The nanobody covers a largely helical face of an HPt domain-containing protein from Bacteroidota. Leucine, isoleucine and methionine side chains give this surface a hydrophobic stretch, with polar and acidic residues around it and a short piece of loop at one edge. All structures and outcomes here, whether gains, losses or ties, are computational predictions rather than measurements.

Target: MTKSFMEEEIMFNTALLEELGDNHSLLIIMNFFLTSTPKDLKELQEFVAQKNYHEIYKKAHKLKGAVAMLKAHKMVEVLLLLESAAEIDQNMTMVESLVGIFNKMYQVLERQMLEAMAVLKSDLEQNAQKN

Starting nanobody: QVQLQESGGGLVQPGGSLRLSCAASGRISNVLAASWFRQAPGKEREFVAVAVKLFDKTFYADSVQGRFTVSRDDAKNTVYLQMNSLKPEDTAVYYCAIGQSINGVRLERYWGQGTQVTVSA

A model of the two together, with the target as the first chain:
Amino acid sequence: MTKSFMEEEIMFNTALLEELGDNHSLLIIMNFFLTSTPKDLKELQEFVAQKNYHEIYKKAHKLKGAVAMLKAHKMVEVLLLLESAAEIDQNMTMVESLVGIFNKMYQVLERQMLEAMAVLKSDLEQNAQKN
Amino acid sequence: QVQLQESGGGLVQPGGSLRLSCAASGRISNVLAASWFRQAPGKEREFVAVAVKLFDKTFYADSVQGRFTVSRDDAKNTVYLQMNSLKPEDTAVYYCAIGQSINGVRLERYWGQGTQVTVSA
Repeated sequence: MTKSFMEEEIMFNTALLEELGDNHSLLIIMNFFLTSTPKDLKELQEFVAQKNYHEIYKKAHKLKGAVAMLKAHKMVEVLLLLESAAEIDQNMTMVESLVGIFNKMYQVLERQMLEAMAVLKSDLEQNAQKN
Repeated sequence: QVQLQESGGGLVQPGGSLRLSCAASGRISNVLAASWFRQAPGKEREFVAVAVKLFDKTFYADSVQGRFTVSRDDAKNTVYLQMNSLKPEDTAVYYCAIGQSINGVRLERYWGQGTQVTVSA
């Protein structure tokens, strides 16, 4: 049985963070991102339920900085649109749609990052055995 | 620099239709959204409709939902607003706007000069 067709694109790039010099530091940063971002997304959903455009803008701005460091360009574009929808368009249907799209993108990013972290952990274990 | 030119405004009776066009010229890249706003005399500018490129989605103000349709022709760098079942309260200057991503850091909004729509018996 053959699986169909569409392979998922890699949503992030750790090249900027890898300039920090070692896999241990990179794992710490990636883990911090993965533990803090679900909390931000939960708060964002609460602000959307409250129709609080100001807090939606602030949370979108914070998330944009985090995903930009990972070079997740499509996710940055969604957050740019979300900032504008909250600040200028002030249309809750547009906000709700953009938040939904971002959540789906985050689920893909999270899985890909966990897979990348597993490789980094394996490399650290191999290096520790050589010492 | 992006420049925007609206056309297609005019005088129309209630229940009538108009089609607005907005042609963009200049260096056009990384456009994430194309939208329409309107401003009636003595009122604040208000959102009317937006076409989001990345997801091929459109959104409308409640007051125009079901009557207005926004669309894009990327080959011509043109945005349209089809306005049907026009009402006197639709009377306003209609502005086209595009949102361009600047280095992934911000969305810069460029505005046209506006075109007058008057709905009067």

Numbering runs sequentially along each chain, with no antibody scheme. At the outset, CDR1 meets the target's Glu77, Leu80 and Leu81, and CDR2 lies over Leu81, Met94 and Ile101. CDR3 reaches from Lys64 to Asp89, while framework residues meet Ile88, Asp89 and Asn91. All swaps are in the binder.

## Candidate 1: L54N and R109I

Leu54 in CDR2 grazes the target's Lys74, Glu77 and Val78. Arg109 in CDR3 hydrogen-bonds to Ser84, packs against Ile88 and forms a salt bridge with Asp89. With both replaced, the candidate ranks far worse than the starting design, which is kept. No reliable pose emerges. Isoleucine cannot make arginine's polar bonds and asparagine gives up hydrophobic surface, but the blame cannot be assigned.

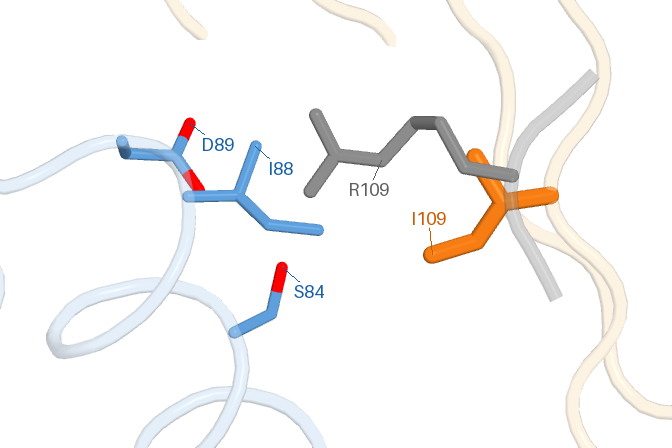
R109I, overlaid on the earlier pose, beside the target's Ser84, Ile88 and Asp89, with the old side chain gray, the new one orange and target residues blue. These views use one predicted model apiece and draw its polar contacts as dashes; only those that persist from model to model count as bonds in the text.

## Candidate 2: V52L and L107M

Val52 in CDR2 rests on the target's Leu81, while Leu107 in CDR3 only brushes Leu80, Leu81 and Ser84. Predicted affinity rises, and this becomes the best design so far. Leu52 now spans Leu81 and Met94, Met107 settles against Leu80, and the binder's unchanged Leu54 gains packing with Leu81 and Ile101. Longer hydrophobic side chains probably fill this surface better, though the swaps share the credit.

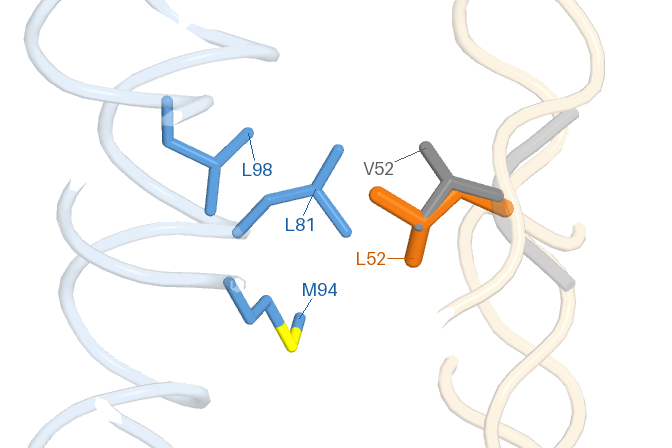
V52L among the target's Leu81, Met94 and Leu98.

## Candidate 3: F59L and G104F

Phe59 in CDR2 lies across the target's Thr93, Met94 and Ser97; Gly104 in CDR3 sits just within reach of Val76. Computed binding goes down sharply. Phe104 finds His73 and Glu77, but Leu59 misses Thr93. Elsewhere the binder's Phe37, Phe47 and Leu52 lose Ile88, Asp89 and Met94, respectively, suggesting that this side of the interface loosens.

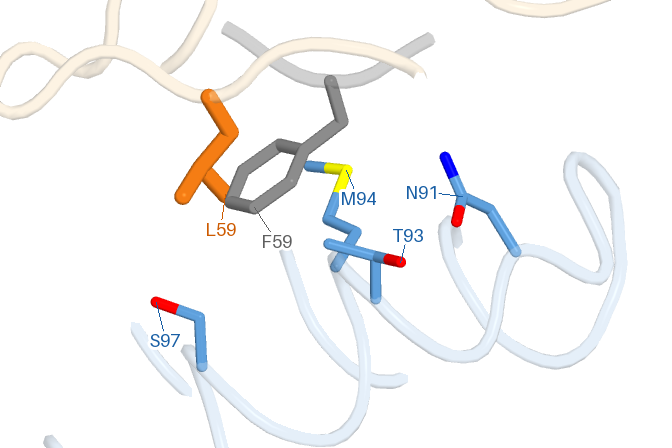
F59L next to the target's Asn91, Thr93, Met94 and Ser97.

## Candidate 4: L54F and F55L

These CDR2 neighbors both touch the target's Ile101, with Leu54 also on Val78 and Leu81, and Phe55 on Phe5 and Met6. The exchange is predicted to be harmless but brings no gain, so it is dropped. Phe54 packs against Glu77 instead, and Leu55 keeps Phe5 and Ile101. The binder's Met107 also loses Leu80, and its Trp111 loses Ile88. The contacts do not explain why this costs so little.

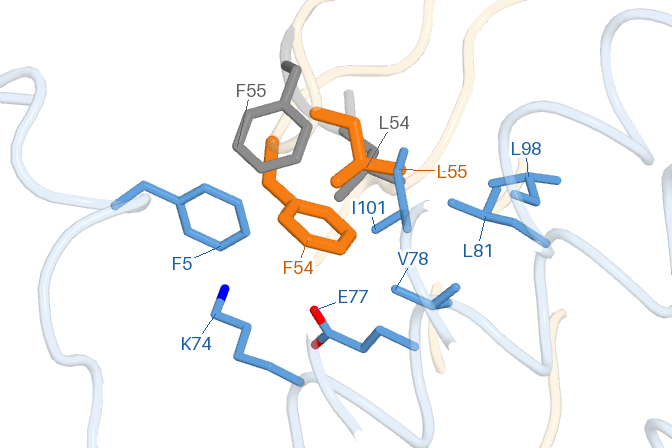
L54F and F55L with the target's Phe5, Glu77, Val78, Leu81 and Ile101.

## Candidate 5: L52Y and R109I

Leu52 bridges the target's Leu81 and Met94, and Arg109 engages Ser84, Ile88 and Asp89. The candidate ranks about level with the best design so far, which stays. Tyr52 extends to Leu98, whereas Ile109 only skims Ser84 and Ile88. Extra packing may offset the lost polar bonds, or those bonds may matter little. Either way, R109I can be tolerated, which casts some suspicion on L54N in candidate 1.

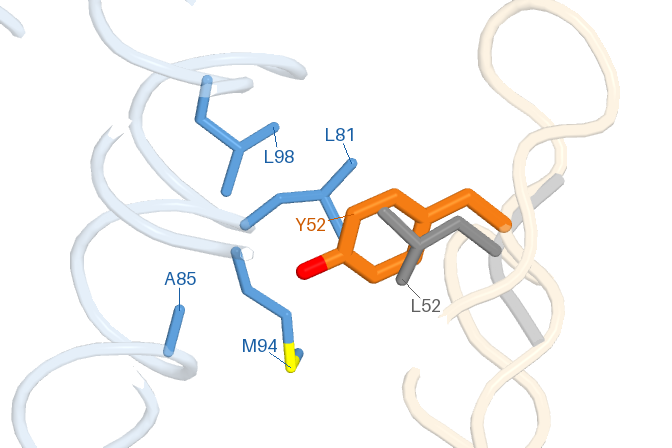
L52Y amid the target's Leu81, Ala85, Met94 and Leu98.

## Candidate 6: V105T and R106T

In CDR3, Val105 makes a backbone hydrogen bond to the target's Lys64, and Arg106 has only a glancing contact with Leu80. The pair outperforms the best design so far in silico and is carried forward alongside V52L and L107M. The threonines make the same contacts as their predecessors, and the binder's Arg109 actually loses its salt bridge to Asp89. Nothing in the contacts accounts for the gain, although small, branched, polar residues might suit the loop's conformation.

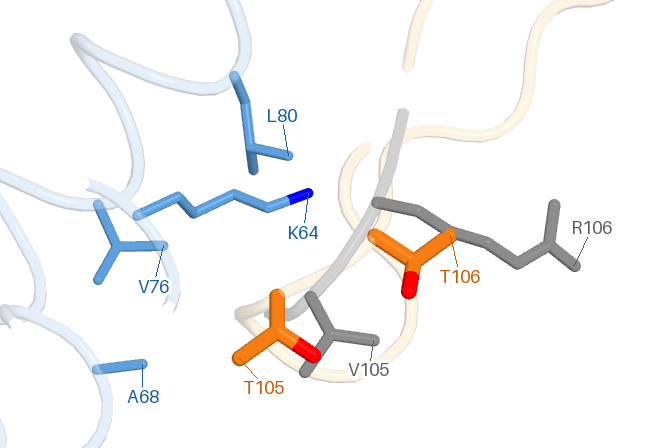
V105T and R106T near the target's Lys64, Ala68, Val76 and Leu80.

## Candidate 7: N30T and F59N

Asn30 in CDR1 hydrogen-bonds to the target's Glu77, and Phe59 covers Thr93, Met94 and Ser97. These swaps are predicted to be very harmful, and the complex cannot be modelled with confidence. Trading a broad ring for a small amide plausibly uncovers Met94, though the threonine may contribute too.

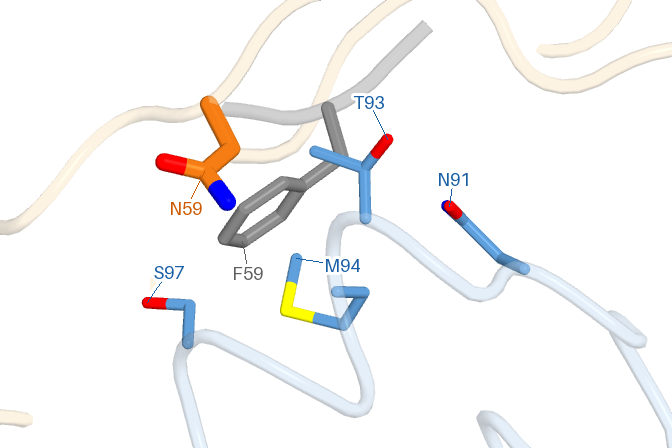
F59N by the target's Asn91, Thr93, Met94 and Ser97.

## Candidate 8: L54F and S101T

Leu54 nestles against the target's Val78, Leu81 and Ile101, while the binder's Ser101 in CDR3 scarcely reaches Leu80. This candidate ranks worse. Phe54 keeps Val78 and Leu81 but exchanges Ile101 for Glu77, Thr101 stays peripheral, and the binder's Lys53 gains a salt bridge to Glu77. The ring may fit less well than leucine, but L54F was tolerated alongside F55L, so the cause is uncertain.

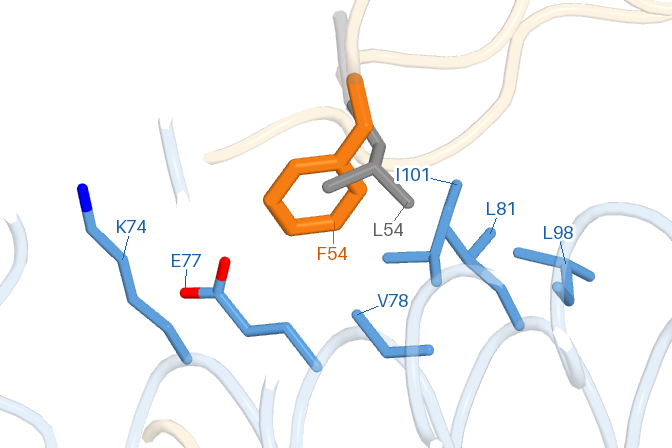
L54F facing the target's Glu77, Val78, Leu81 and Ile101.

## Candidate 9: L32M and L52R

Leu32 in CDR1 packs against the target's Glu77, Leu80 and Leu81, and Leu52 meets Leu81 and Met94. Predicted affinity falls steeply, with no trustworthy pose to inspect. Position 52 has accepted valine, leucine and tyrosine, so a charge pushed into this hydrophobic patch is a likely culprit, though the methionine is not cleared.

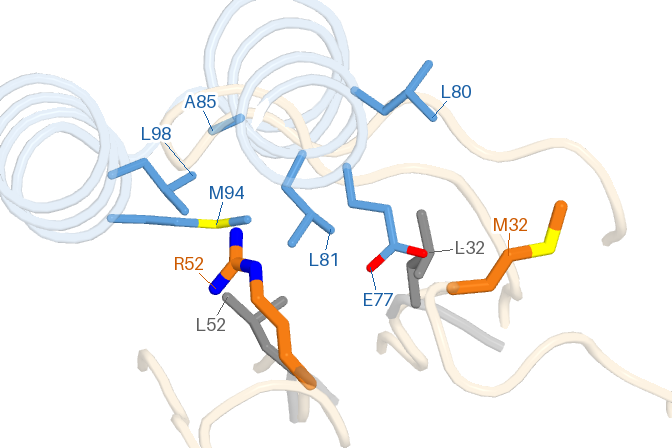
L52R and L32M, overlaid on the earlier pose, with the target's Glu77, Leu80, Leu81 and Met94.

## Candidate 10: F59L and G104R

Phe59 sits on the target's Thr93, Met94 and Ser97, and Gly104 lightly touches Val76 and Leu80. The result underperforms badly in silico. Arg104 packs against His73, the binder's Leu54 and Phe55 reach the target's Met105, and the Arg109 salt bridge returns. Yet Leu59 again misses Thr93, and the binder's Phe37, Phe47 and Leu52 lose the same contacts as in candidate 3, pointing toward the shared F59L.

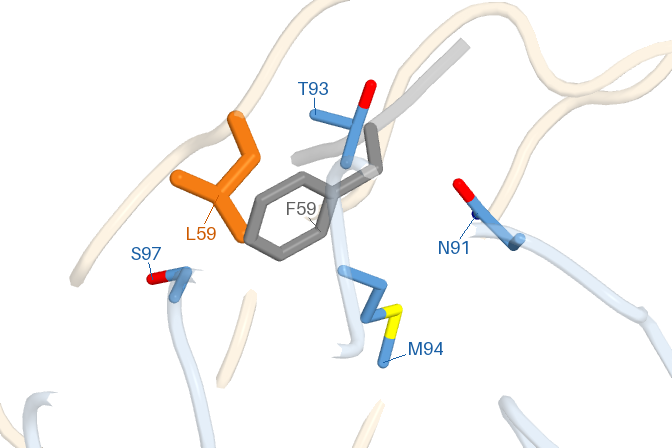
F59L against the target's Asn91, Thr93, Met94 and Ser97.

## Candidate 11: F59Q and T106S

Here Phe59, on the target's Thr93, Met94 and Ser97, changes along with Thr106, which hardly touches Leu80. The candidate ranks much worse and yields no dependable pose. Removing a methyl group from a marginal residue seems the lesser change, so the likelier cause is that glutamine cannot stand in for the ring.

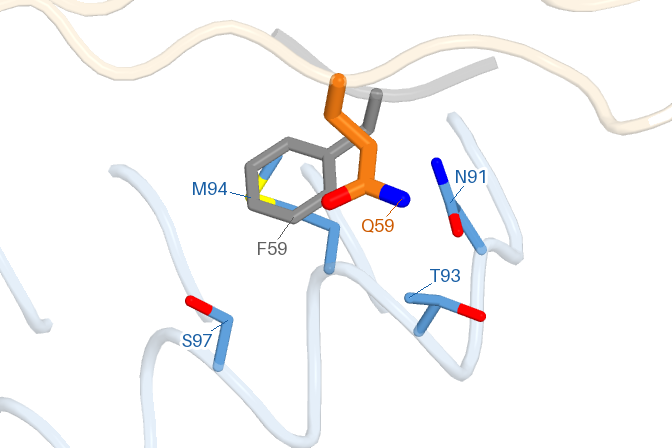
F59Q alongside the target's Asn91, Thr93, Met94 and Ser97.

## Candidate 12: L32F and S101N

Leu32 contacts the target's Glu77, Leu80 and Leu81, and the binder's Ser101 grazes Leu80. Computed binding drops a long way. Phe32 holds Glu77 and Leu80 but loses Leu81, while Asn101 remains marginal. The binder's Asn30 loses its hydrogen bond to Glu77, and Arg109 regains Asp89. The ring may be too bulky to seat where leucine does.

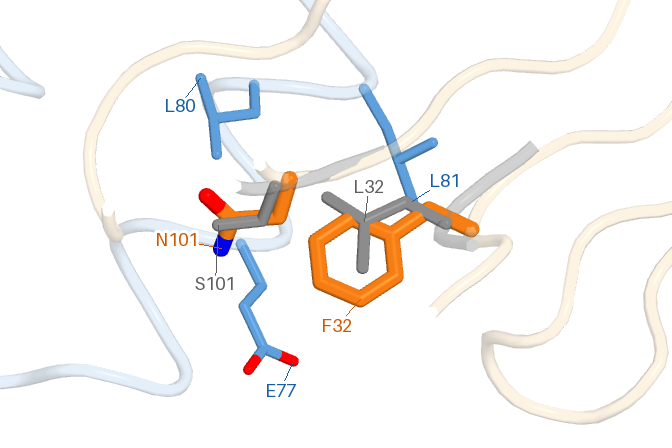
L32F and S101N with the target's Glu77, Leu80 and Leu81.

## Candidate 13: L32F and K57N

The swap at Leu32, which lies on the target's Glu77, Leu80 and Leu81, is now paired with one at Lys57, a CDR2 residue resting against Ile101. This combination is predicted to be strongly harmful. Asn57 only brushes Ser97 and Ile101. Phe32 again misses Leu81, with the same changes at the binder's Asn30 and Arg109. The repeat with a different partner implicates L32F.

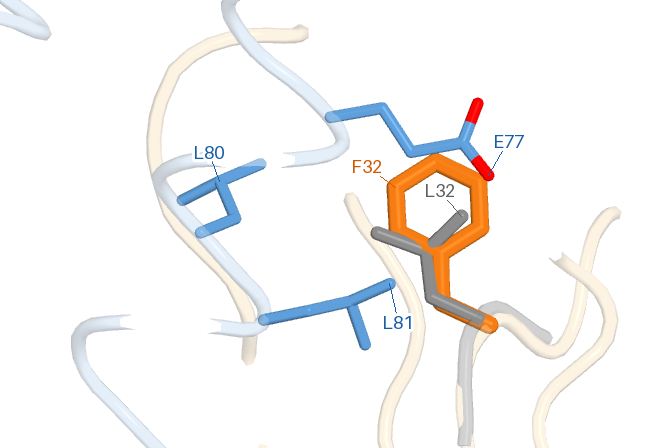
L32F close to the target's Glu77, Leu80 and Leu81.

## Candidate 14: L32G and G104N

Leu32 covers the target's Glu77, Leu80 and Leu81, whereas Gly104 makes only faint contact with Val76 and Leu80. Predicted affinity falls, though less than with the Phe32 candidates. Asn104 hydrogen-bonds to His73, including its backbone, and packs against His73 and Val76. Gly32 retains just a trace of contact with Leu81. The binder's Asn30 loses Glu77 and Leu54 loses Ile101, while Arg109 recovers Asp89. The new bonds apparently cannot repay the missing leucine.

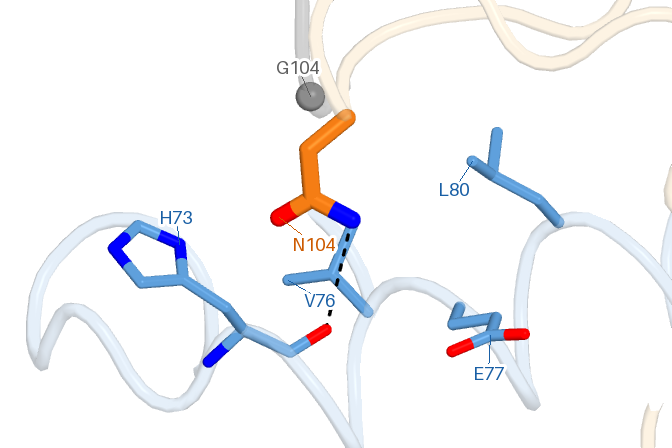
G104N beside the target's His73, Val76, Glu77 and Leu80.

## Candidate 15: F59L and S101F

Phe59 spans the target's Thr93, Met94 and Ser97, and the binder's Ser101 sits at the edge of Leu80. The candidate ranks far worse. Phe101 does pack against Leu80, among other new contacts, but Leu59 lacks Thr93 and the familiar losses recur at the binder's Phe37, Phe47 and Leu52. Since this now happens without a swap at 104, the ring at 59 probably helps seat the neighboring framework.

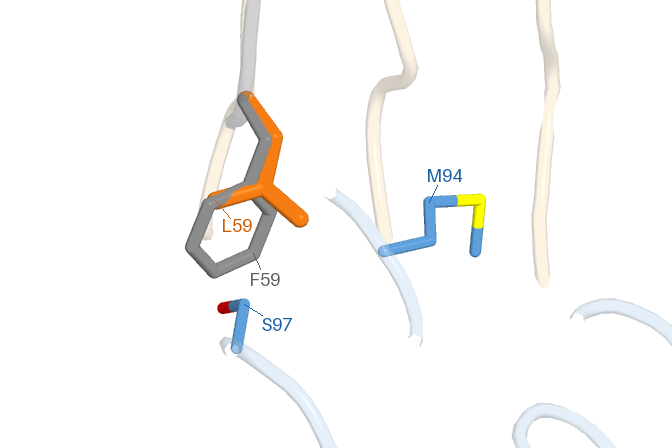
F59L, with the old binder overlaid on the new pose, near the target's Met94 and Ser97.

## Candidate 16: F59Y and T105S

Phe59 lies over the target's Thr93, Met94 and Ser97, while the binder's Thr105 has a backbone hydrogen bond to Lys64. Computed binding is essentially unchanged, and neither swap is kept. Tyr59 preserves the packing and adds a hydrogen bond to Ser97; Ser105 loses its bond and merely skims Lys64, Val76 and Leu80. These effects may cancel, but the tie supports the need for an aromatic ring at 59.

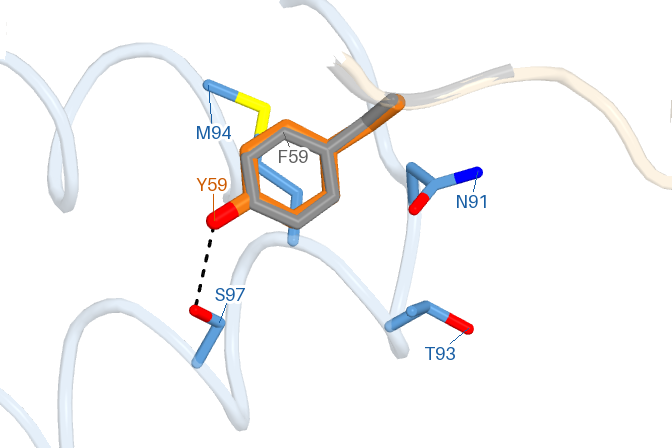
F59Y with the target's Asn91, Thr93, Met94 and Ser97.

## Candidate 17: L32I and F55D

Leu32 meets the target's Glu77, Leu80 and Leu81, and Phe55 touches Phe5 and Ile101. The pair performs about equally in silico and is not adopted. Ile32 keeps Glu77 and Leu81, while Asp55 has no stable contact. The binder's Asn30 loses Glu77 and Leu54 loses Val78. So Phe55 and the Asn30 bond look dispensable, and what seems to count at 32 is retaining Leu81.

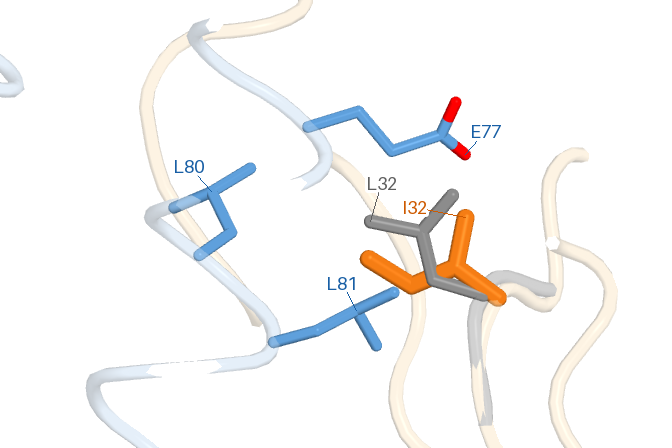
L32I next to the target's Glu77, Leu80 and Leu81.

## What this target wants

The best design overall is candidate 6, carrying V52L, V105T, R106T and L107M. It ranks far better than the start, and its predicted interface is confident.

Final nanobody: QVQLQESGGGLVQPGGSLRLSCAASGRISNVLAASWFRQAPGKEREFVAVALKLFDKTFYADSVQGRFTVSRDDAKNTVYLQMNSLKPEDTAVYYCAIGQSINGTTMERYWGQGTQVTVSA

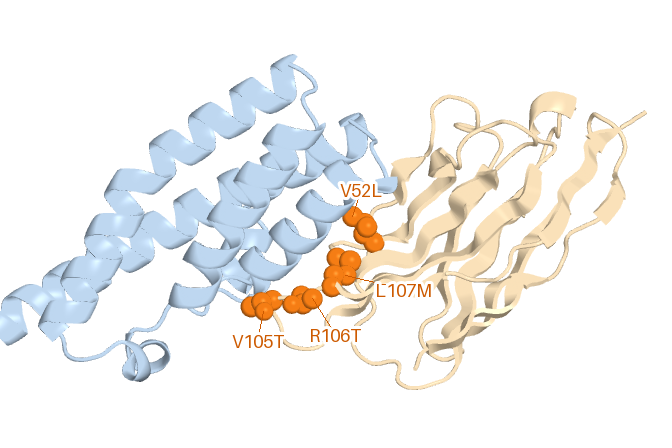
The final complex, with the target pale blue, the binder pale orange and side chains that differ from the start as orange spheres.

The predictions favor hydrophobic cover of the target's Leu81 and Met94, although paired swaps make each assignment an inference. Binder position 59 wants phenylalanine or tyrosine over Thr93, Met94 and Ser97, beside the framework's Phe37 and Phe47. Position 32 suits leucine or isoleucine against Leu81. Position 52 does well with leucine and accepts tyrosine, and leucine is the safest choice at 54. In CDR3, the favored combination is threonine at 105 and 106, with methionine at 107 against Leu80.

The models argue against leucine or amides at 59, phenylalanine or glycine at 32, and probably arginine at 52 and asparagine at 54. Position 55 looks permissive, and the salt bridge from Arg109 to the target's Asp89 appears optional. New contacts around the rim, such as those to His73, do not make up for disturbed central packing in these predictions.